# Reshaping an antibody against ribosomal protein S24e

The target is the archaeal 30S ribosomal protein S24e, or possibly one domain of it: MNIKILEEVESKLLGIKRLVLEVDHANSATPKREDIKNHIVKKYSVESNLVAVRNIFTNFGMNTSKVIVNIYNNEKDLKFLEPPKGKKVEAKKAA

The starting design is an antibody Fv: VH: EVQLLESGPGLVKPSQTLSLTCTVSGGSVSSGGYFWSWIRQHPGKGLEWIGYILYGRGAEYNPSLKSRVAMSVDTSKNQFSLTLSSVTAADTAVYYCARLDPQGQESDIWGQGTLVTVSS VL: DIQMTQSPSSLSASVGDRVTIACRASQSFTLFLNWYQQKPGKAPKLLIYAVDILESGVPSRFSGSGSGTDFTLTISSVRPEDFATYFCQQSLRLPFTFGQGTKVDIK

Here is the predicted structure of the unmutated complex.
Amino acid sequence: MNIKILEEVESKLLGIKRLVLEVDHANSATPKREDIKNHIVKKYSVESNLVAVRNIFTNFGMNTSKVIVNIYNNEKDLKFLEPPKGKKVEAKKAA
Amino acid sequence: EVQLLESGPGLVKPSQTLSLTCTVSGGSVSSGGYFWSWIRQHPGKGLEWIGYILYGRGAEYNPSLKSRVAMSVDTSKNQFSLTLSSVTAADTAVYYCARLDPQGQESDIWGQGTLVTVSS
Amino acid sequence: DIQMTQSPSSLSASVGDRVTIACRASQSFTLFLNWYQQKPGKAPKLLIYAVDILESGVPSRFSGSGSGTDFTLTISSVRPEDFATYFCQQSLRLPFTFGQGTKVDIK
């Protein structure tokens, strides 16, 4: 599983660093949120409870996924600002 | 179902301050994670993002307007507001309030819009 | 700032036609590209977010695609209710910016 950072943007109002990842999982099972989280924890030297894996956009028939990850400054903000699962968890493509 | 409705004067004189209010119904302006936005559409032109506000955290503004714009939230009335100072004819537009989903940062709910004309 | 440029500015189509609208960004970016539909006298309505994800309630004849600087909205078989102006928007970096719009008219 290879992970590439495509975007890294700060949101001052949310107090987060937002990442867009490209995950290449050729020759591997579908990527798990835990594995993505562990990679980010190591790369950014942050506590795992400050990392939220938000959206995974998988291209059907392809071995790549796009993933949105938020890195928070504290767990209280993460719990407040990460809403219940919404419409963007699973991608739907038009015909 | 969340709905948004703009209110304010339709006519403002040059050099005065434009004030608009957006009333949120079916949801809360203080809900965590949503930004509350103002977007305007000039006659015969495209859309211009003015800024957004997150309750408890403050606002971000388009740099082109930031010296003249302020936004606020009133949780007791479930409203958020826009002021734009020192207006000119170039500020004539339809003003929309909108909810911004913070994950994809798309504007998923819009008010109906209100026309503001700046004229003597 | 990321500038968004749409082409064409207007087009005419007959019901049942395939309609394609292009949106080009001045800088490459990923994922945060949205499309809106606006009918005369109405607010814009979200159609597509994250390049290619349909908003709830949007018909499957609408689709989005693209990457880098080049993005496309497609209507596979245009219907009478699709005659409107369409806007793309980047929402990665402040200030958020819209394309100038593409008006789709009945032929």
């Amino acid at each position: 599983m290879n992970i590439k950072i495509l975007e890294e943007v700060e949101s001052k109002l949310l107090g987060i660093k937002r990442l867009v990842l490209e995950v290449d999982h050729a020759n591997s099972a579908t990527p798990k949120r835990e594995d993505i989280k562990n990679h980010i924890v190591k790369k950014y030297s942050v506590e795992s409870n400050l990392v939220a894996v938000r959206n995974i956009f998988t291209n059907f028939g392809m071995n790549t996924s796009k993933v949105i990850v938020n890195i928070y400054n504290n767990e209280k903000d993460l719990k407040f600002l990460e809403p219940p699962k919404g419409k963007k968890v699973e991608a739907k493509k038009a015909a | 179902e969340v709905q948004l409705l703009e209110s304010g004067p339709g006519l403002v004189k040059p050099s005065q301050t434009l004030s608009l209010t957006c009333t949120v119904s079916g949801g809360s302006v203080s809900s965590g994670g949503y930004f509350w936005s103002w977007i305007r559409q000039h006659p015969g032109k495209g859309l211009e993002w003015i800024g957004y506000i997150l309750y408890g955290r403050g606002a971000e503004y388009n740099p082109s307007l930031k010296s003249r714009v302020a936004m606020s939230v009133d949780t007791s009335k479930n409203q958020f507001s826009l002021t734009l100072s020192s207006v000119t004819a170039a500020d004539t537009a339809v003003y929309y309030c909108a909810r911004l989903d913070p994950q994809g940062q798309e504007s998923d709910i819009w008010g109906q819009g209100t026309l503001v004309t700046v004229s003597s | 700032d990321i500038q968004m440029t749409q082409s064409p500015s207007s087009l005419s189509a007959s019901v049942g036609d395939r309609v394609t609208i292009a949106c080009r960004a001045s800088q490459s970016f990923t994922l945060f590209l949205n499309w809106y539909q606006q009918k005369p006298g109405k607010a814009p309505k979200l159609l597509i977010y994250a390049v290619d994800i349909l908003e709830s309630g949007v018909p499957s004849r609408f689709s989005g695609s693209g990457s880098g600087t080049d993005f496309t909205l497609t209507i596979s078989s245009v219907r009478p209710e699709d005659f409107a102006t369409y806007f793309c928007q980047q929402s990665l970096r402040l200030p958020f910016t819209f394309g100038q719009g593409t008006k789709v008219d009945i032929k």

Numbering runs sequentially along each chain. Antibody residues are labelled heavy or light, and all others belong to the target. Every structure here is computed, and so is every verdict on whether binding rises, falls or holds.

At the start, heavy CDR1 and CDR2 gather around the target's helical L13 and L14, while heavy CDR3 reaches R18, R54 and N70 on its strands. Light CDR1 covers a hydrophobic patch of V20, F57 and I68, and light CDR3 meets E7 and V9.

Round 1. The first replacements are heavy R57H/light Y49H. The arginine packs on L13, hydrogen-bonds to the L13 and L14 backbone and forms a salt bridge with D77; the tyrosine grazes K87. Given both, the binder is predicted to bind about as well as before, so the start remains the running best. The pose shifts, heavy H57 rests on D77 and F80, and heavy L54 gains L14. New packing may offset the lost polar bonds.

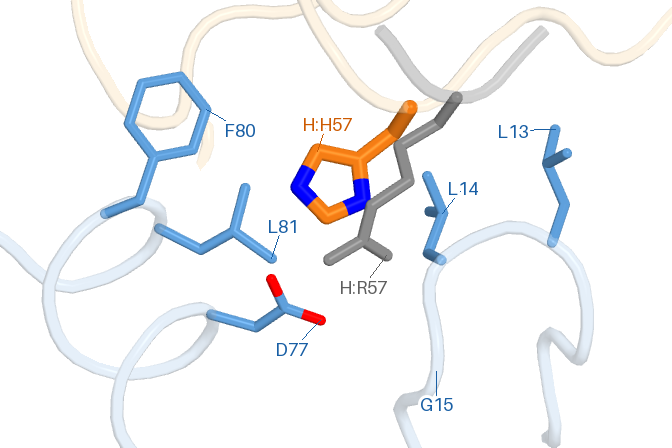
Heavy R57H near target L13, L14, D77 and F80, with the old side chain gray, the new one orange and target residues blue. The close-ups each come from a single predicted structure, whose polar contacts are dashed; the text counts only contacts that most of the models share.

Round 2. Light A50T/L92N changes an alanine lying against F57 and a leucine covering E7 and V9. Carrying these, the binder is predicted to bind worse than the running best. Light T50 loses F57, and light N92 trades its packing for a backbone hydrogen bond to R18, probably poor compensation for two lost nonpolar contacts.

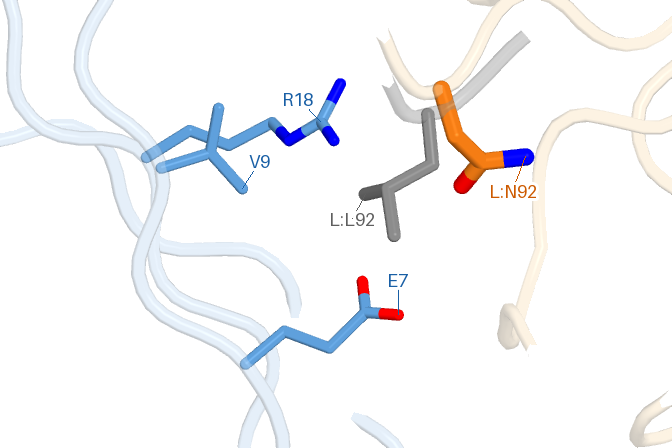
Light L92N with target E7, V9 and R18.

Round 3. In heavy F35K/light I53L, the original phenylalanine sits on L13 and L14, and the isoleucine on F57. On this prediction, the pair would make binding weaker. Light L53 still reaches F57, but heavy K35 gives up both leucines and puts a positive charge near R18, making it the likelier culprit.

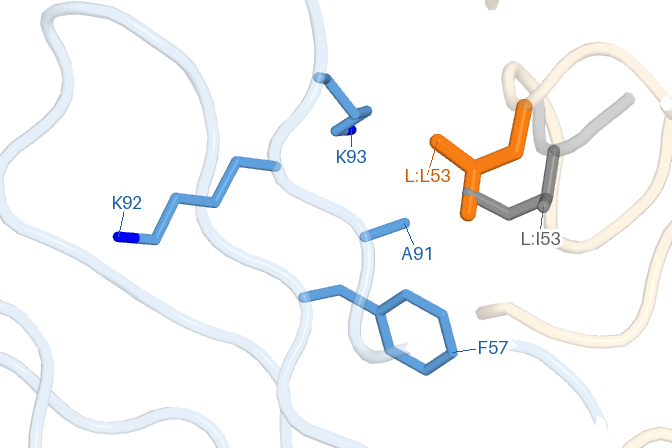
Light I53L with target F57 and K92.

Round 4. Heavy D101N/Q103F replaces an aspartate that brushes K87 and a glutamine that leans on R54 and hydrogen-bonds to N70. The mutant is expected to bind less avidly than the running best. Heavy F103 packs on R54 and N55 and bonds to R18 through its backbone, while heavy N101 has no stable contact. Losing the N70 bond or the negative charge could explain the drop.

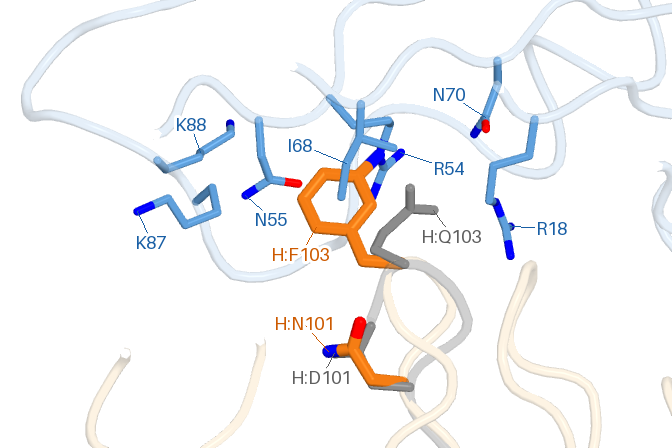
Heavy Q103F/D101N with target R18, R54, N55, N70 and K87.

Round 5. Next comes heavy G58L/light L92F, at a glycine just within reach of L13 and the leucine on E7 and V9. With this variant, binding is expected to decrease sharply relative to the running best. The complex cannot be placed reliably, so there are no new contacts to read. Added bulk at either site might be responsible.

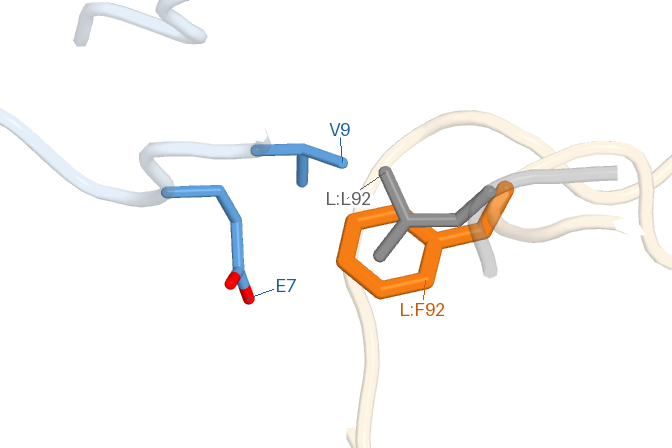
Light L92F with target E7 and V9.

Round 6. Light F29L/L31M alters a phenylalanine that skims E7 and a leucine spanning V20, F57 and I68. Given this pair, the binder is predicted to hold the target less well. Light M31 touches F57 and K66 but leaves V20 and I68, and the intervening light T30 loses its hydrogen bonds to E7. The original side chains may help hold this loop in position.

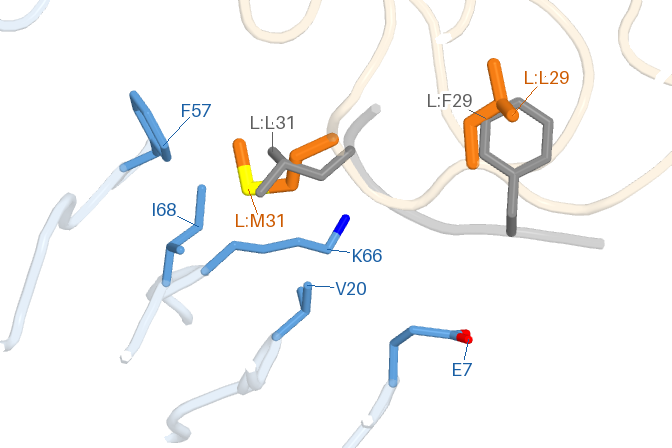
Light L31M/F29L with target E7, V20, F57, K66 and I68.

Round 7. Heavy Q103D acts alone on the glutamine that contacts R54 and N70. Carrying it, the binder is modelled as binding much like the running best, which stays unchanged. The aspartate packs on R54 and N55 and forms a salt bridge with R54. That seems only to balance the lost N70 bond, perhaps because exposed charges are already well served by water.

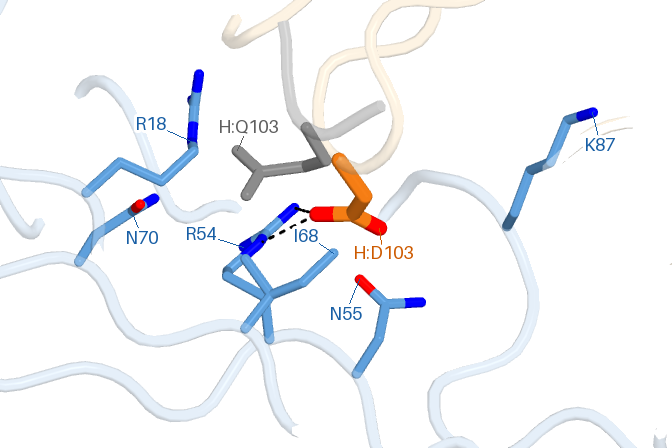
Heavy Q103D with target R54, N55 and N70.

Round 8. Heavy R57N/G104F changes the arginine linking L13, L14 and D77, plus a glycine with no lasting contact. On this prediction, binding would be weaker. Heavy N57 retains only a bond to the L13 backbone. Heavy F104 reaches F57 and I68, but heavy Q105 loses its bond to R18, light T30 one to E7, and light F32 its packing on V20. The new ring may crowd its neighbours, though the shortened side chain could also contribute.

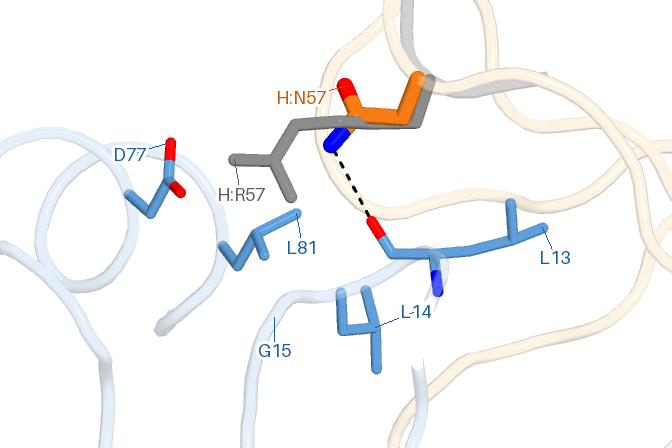
Heavy R57N with target L13, L14 and D77.

Round 9. Heavy P102S/Q103N replaces a proline whose backbone bonds to R18 and the glutamine at R54 and N70. This mutant is predicted to bind more avidly, and it becomes the running best. Heavy S102 keeps the R18 bond, while heavy N103 stays on R54 and hydrogen-bonds to N55 instead of N70. A freer backbone or a shorter amide may fit better; their effects cannot be separated here.

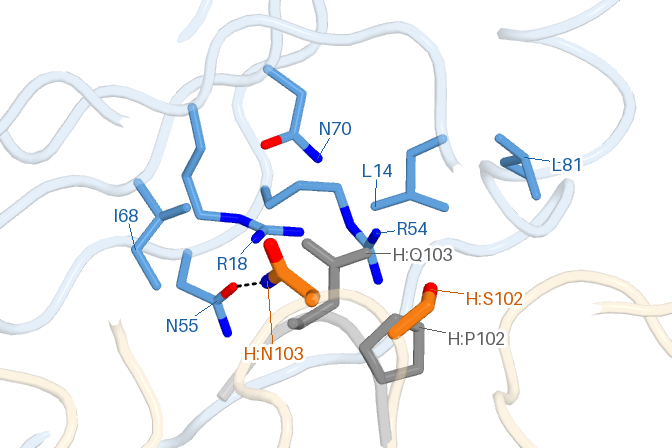
Heavy P102S/Q103N with target R18, R54, N55 and N70.

Round 10. Light Y49H/L92Y pairs a framework tyrosine, now clear of the target, with the leucine on E7 and V9. Here binding is expected to fall far below the running best. Light H49 grazes F57 and light Y92 still covers E7 and V9, but light R93 loses its salt bridge to E7 and light T30 stops packing there. As in round 5, an aromatic at light 92 accompanies a large drop, suggesting limited room.

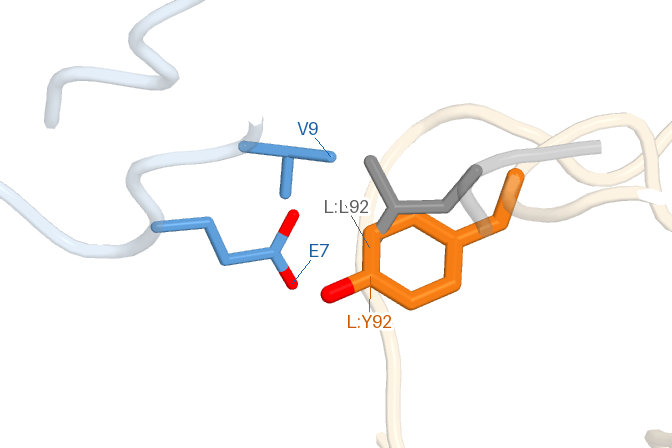
Light L92Y with target E7 and V9.

Round 11. Heavy E60D shortens a glutamate resting against L13. Given this replacement, the binder is predicted to bind about the same, and the glutamate stays. Aspartate keeps both the charge and the L13 contact, so the extra length appears unimportant.

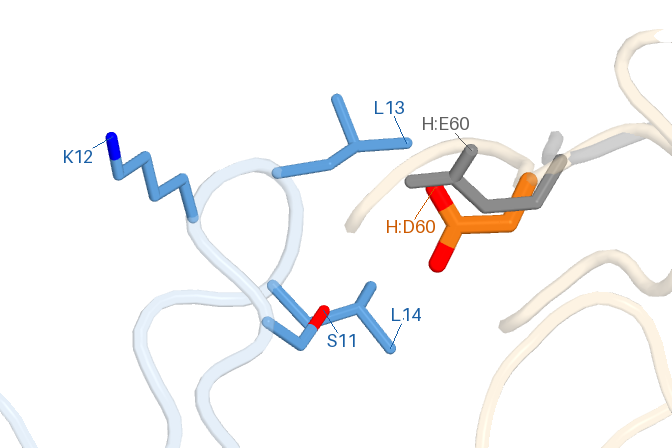
Heavy E60D with target K12 and L13.

Round 12. Light L31V/Y49H changes the leucine over V20, F57 and I68, along with the tyrosine that makes no regular contact. Carrying both, the binder is computed to bind worse than the running best. Light V31 touches F57, K66 and I68 but misses V20. Light T30 loses a hydrogen bond and packing at E7, and light I53 leaves F57. The echo of round 6 suggests that leucine's shape helps seat this loop.

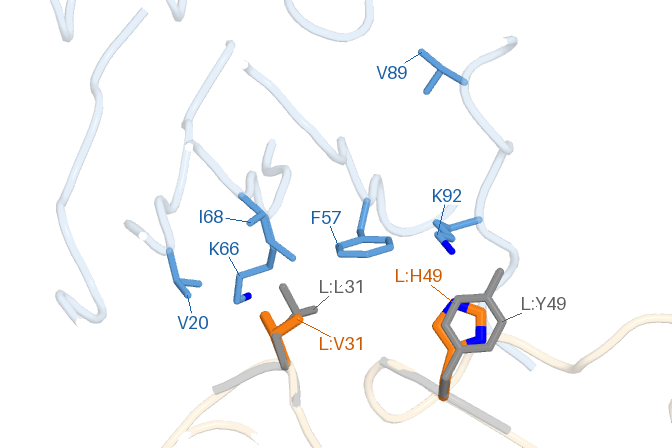
Light L31V/Y49H with target V20, F57, K66 and I68.

Round 13. Heavy S102T adds a methyl group to the serine whose backbone bonds to R18. On this prediction, it would make binding stronger, and it joins the running best. Threonine preserves that bond and now packs on L14, while light T30 gains L6 and light L31 gains K66. The methyl plausibly fills a small gap beside the target's leucine.

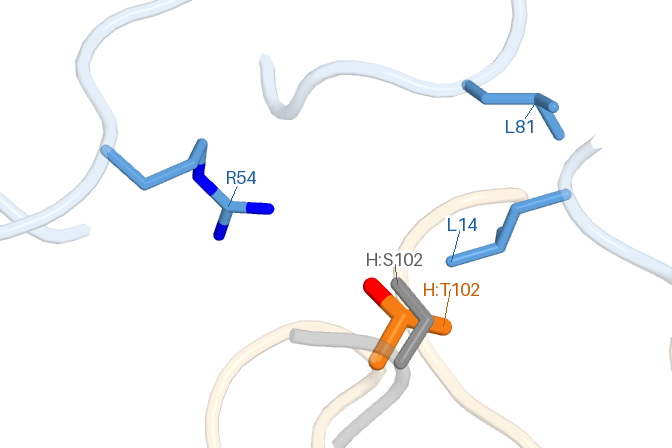
Heavy S102T with target L14, R54 and L81.

Round 14. Heavy E60D returns, with the glutamate now touching K12 as well as L13. The mutant is expected to bind about as well as the running best and is not kept. Aspartate holds L13 and drops K12, while heavy N103 gains a backbone bond to R18. Again, either acid seems to serve.

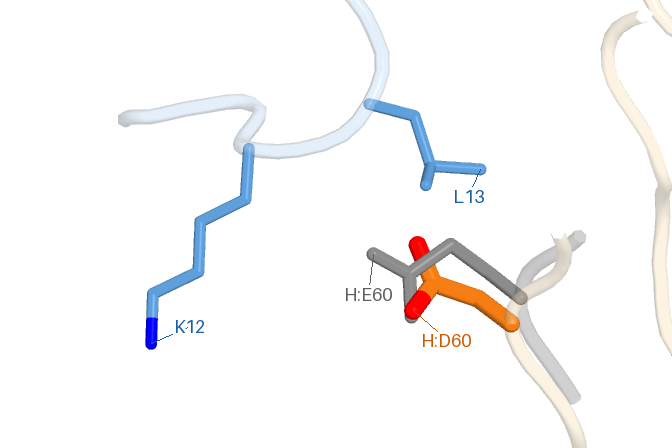
Heavy E60D with target K12 and L13.

Round 15. Heavy L54D/T102V replaces a leucine on L13 and the threonine at L14 and R18. With this variant, binding is expected to decrease steeply. Heavy V102 keeps the R18 bond but not L14, and heavy D54 merely brushes F80. Heavy F35 and heavy R57 lose contacts with L13 and pick up packing on L81 and D77 respectively. A charge beside L13 probably disrupts this cluster, though the valine may share the blame.

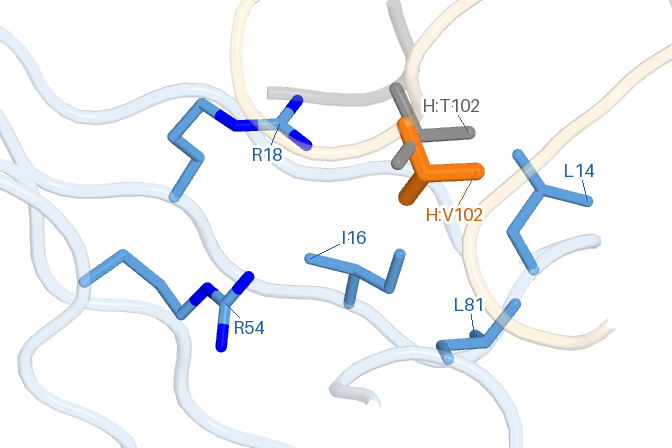
Heavy T102V with target L14, R18 and R54.

Round 16. Heavy Y34V/Q105L changes a tyrosine with no persistent target contact and a glutamine hydrogen-bonded to R18. Given these, the binder is predicted to bind far worse. Leucine cannot make that side-chain bond and only grazes R18. Heavy R57 also loses its bond to the L13 backbone, hinting that the tyrosine may support the neighbouring loops.

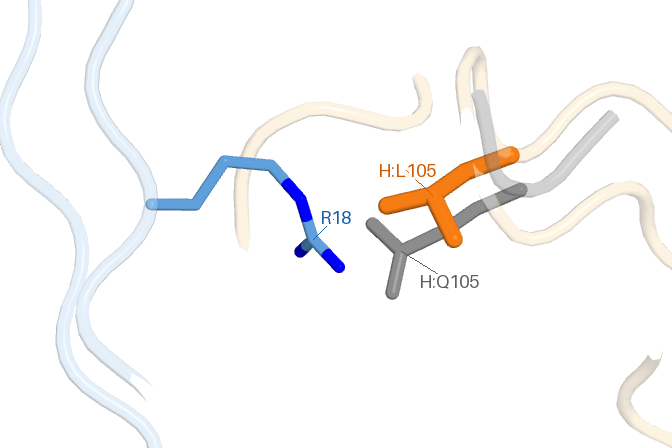
Heavy Q105L with target R18.

Round 17. Heavy G32D/G104T replaces two glycines, the first faintly touching F80 and L81, the second without a stable contact. Carrying both, the binder is predicted to bind better and becomes the running best. Heavy D32 still only skims F80 and L81, and heavy T104 brushes N55, F57 and I68. These contacts do not explain the gain, though replacing glycines may stiffen the loops.

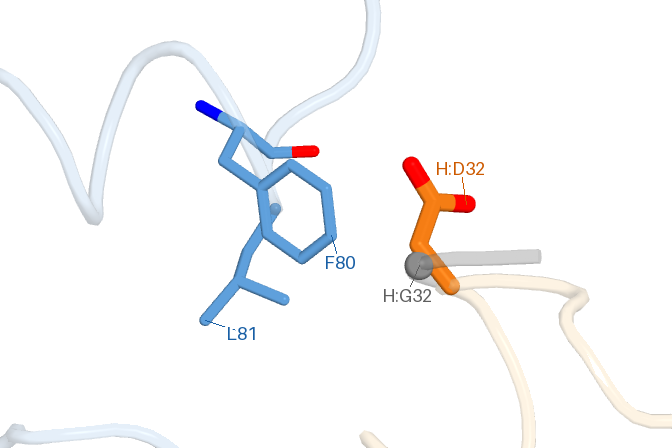
Heavy G32D with target F80 and L81.

The best design overall carries heavy G32D/P102T/Q103N/G104T. It is predicted to bind far better than the start, with a confidently modelled interface: VH: EVQLLESGPGLVKPSQTLSLTCTVSGGSVSSDGYFWSWIRQHPGKGLEWIGYILYGRGAEYNPSLKSRVAMSVDTSKNQFSLTLSSVTAADTAVYYCARLDTNTQESDIWGQGTLVTVSS VL: DIQMTQSPSSLSASVGDRVTIACRASQSFTLFLNWYQQKPGKAPKLLIYAVDILESGVPSRFSGSGSGTDFTLTISSVRPEDFATYFCQQSLRLPFTFGQGTKVDIK

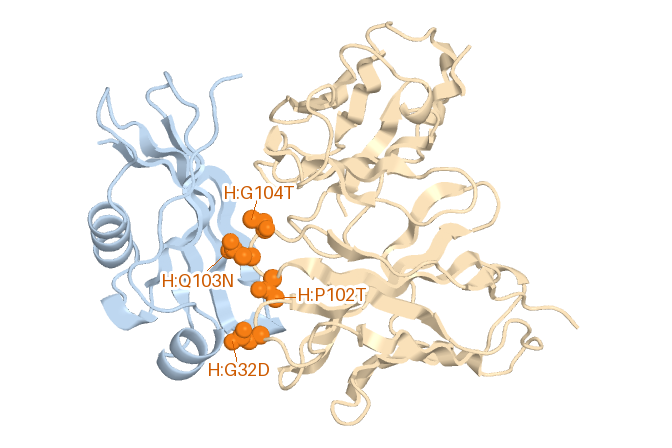
The final complex, with the target pale blue, the binder pale orange and side chains that differ from the start as orange spheres.

So what does this target want? The predictions favor nonpolar cover on two patches: heavy F35 and heavy Y52 at the L13/L14 pair, and light L31, F32, A50 and I53 across V20, F57 and I68. Heavy R57 adds backbone bonds and a salt bridge to D77, although a histidine variant keeps pace. At E7 and V9, they favor light T30 for hydrogen bonds, light L92 for packing and light R93 for charge pairing.

In heavy CDR3, the predictions favor modest polar side chains: threonine at 102 beside L14, asparagine at 103 for R54 and N55, threonine at 104, and glutamine at 105 for R18. Either acid suits heavy 60. They disfavor charges at heavy 35 or 54, aromatics at light 92 or heavy 103 and 104, and replacing light L31 or heavy Q105, though each of these warnings rests on paired replacements.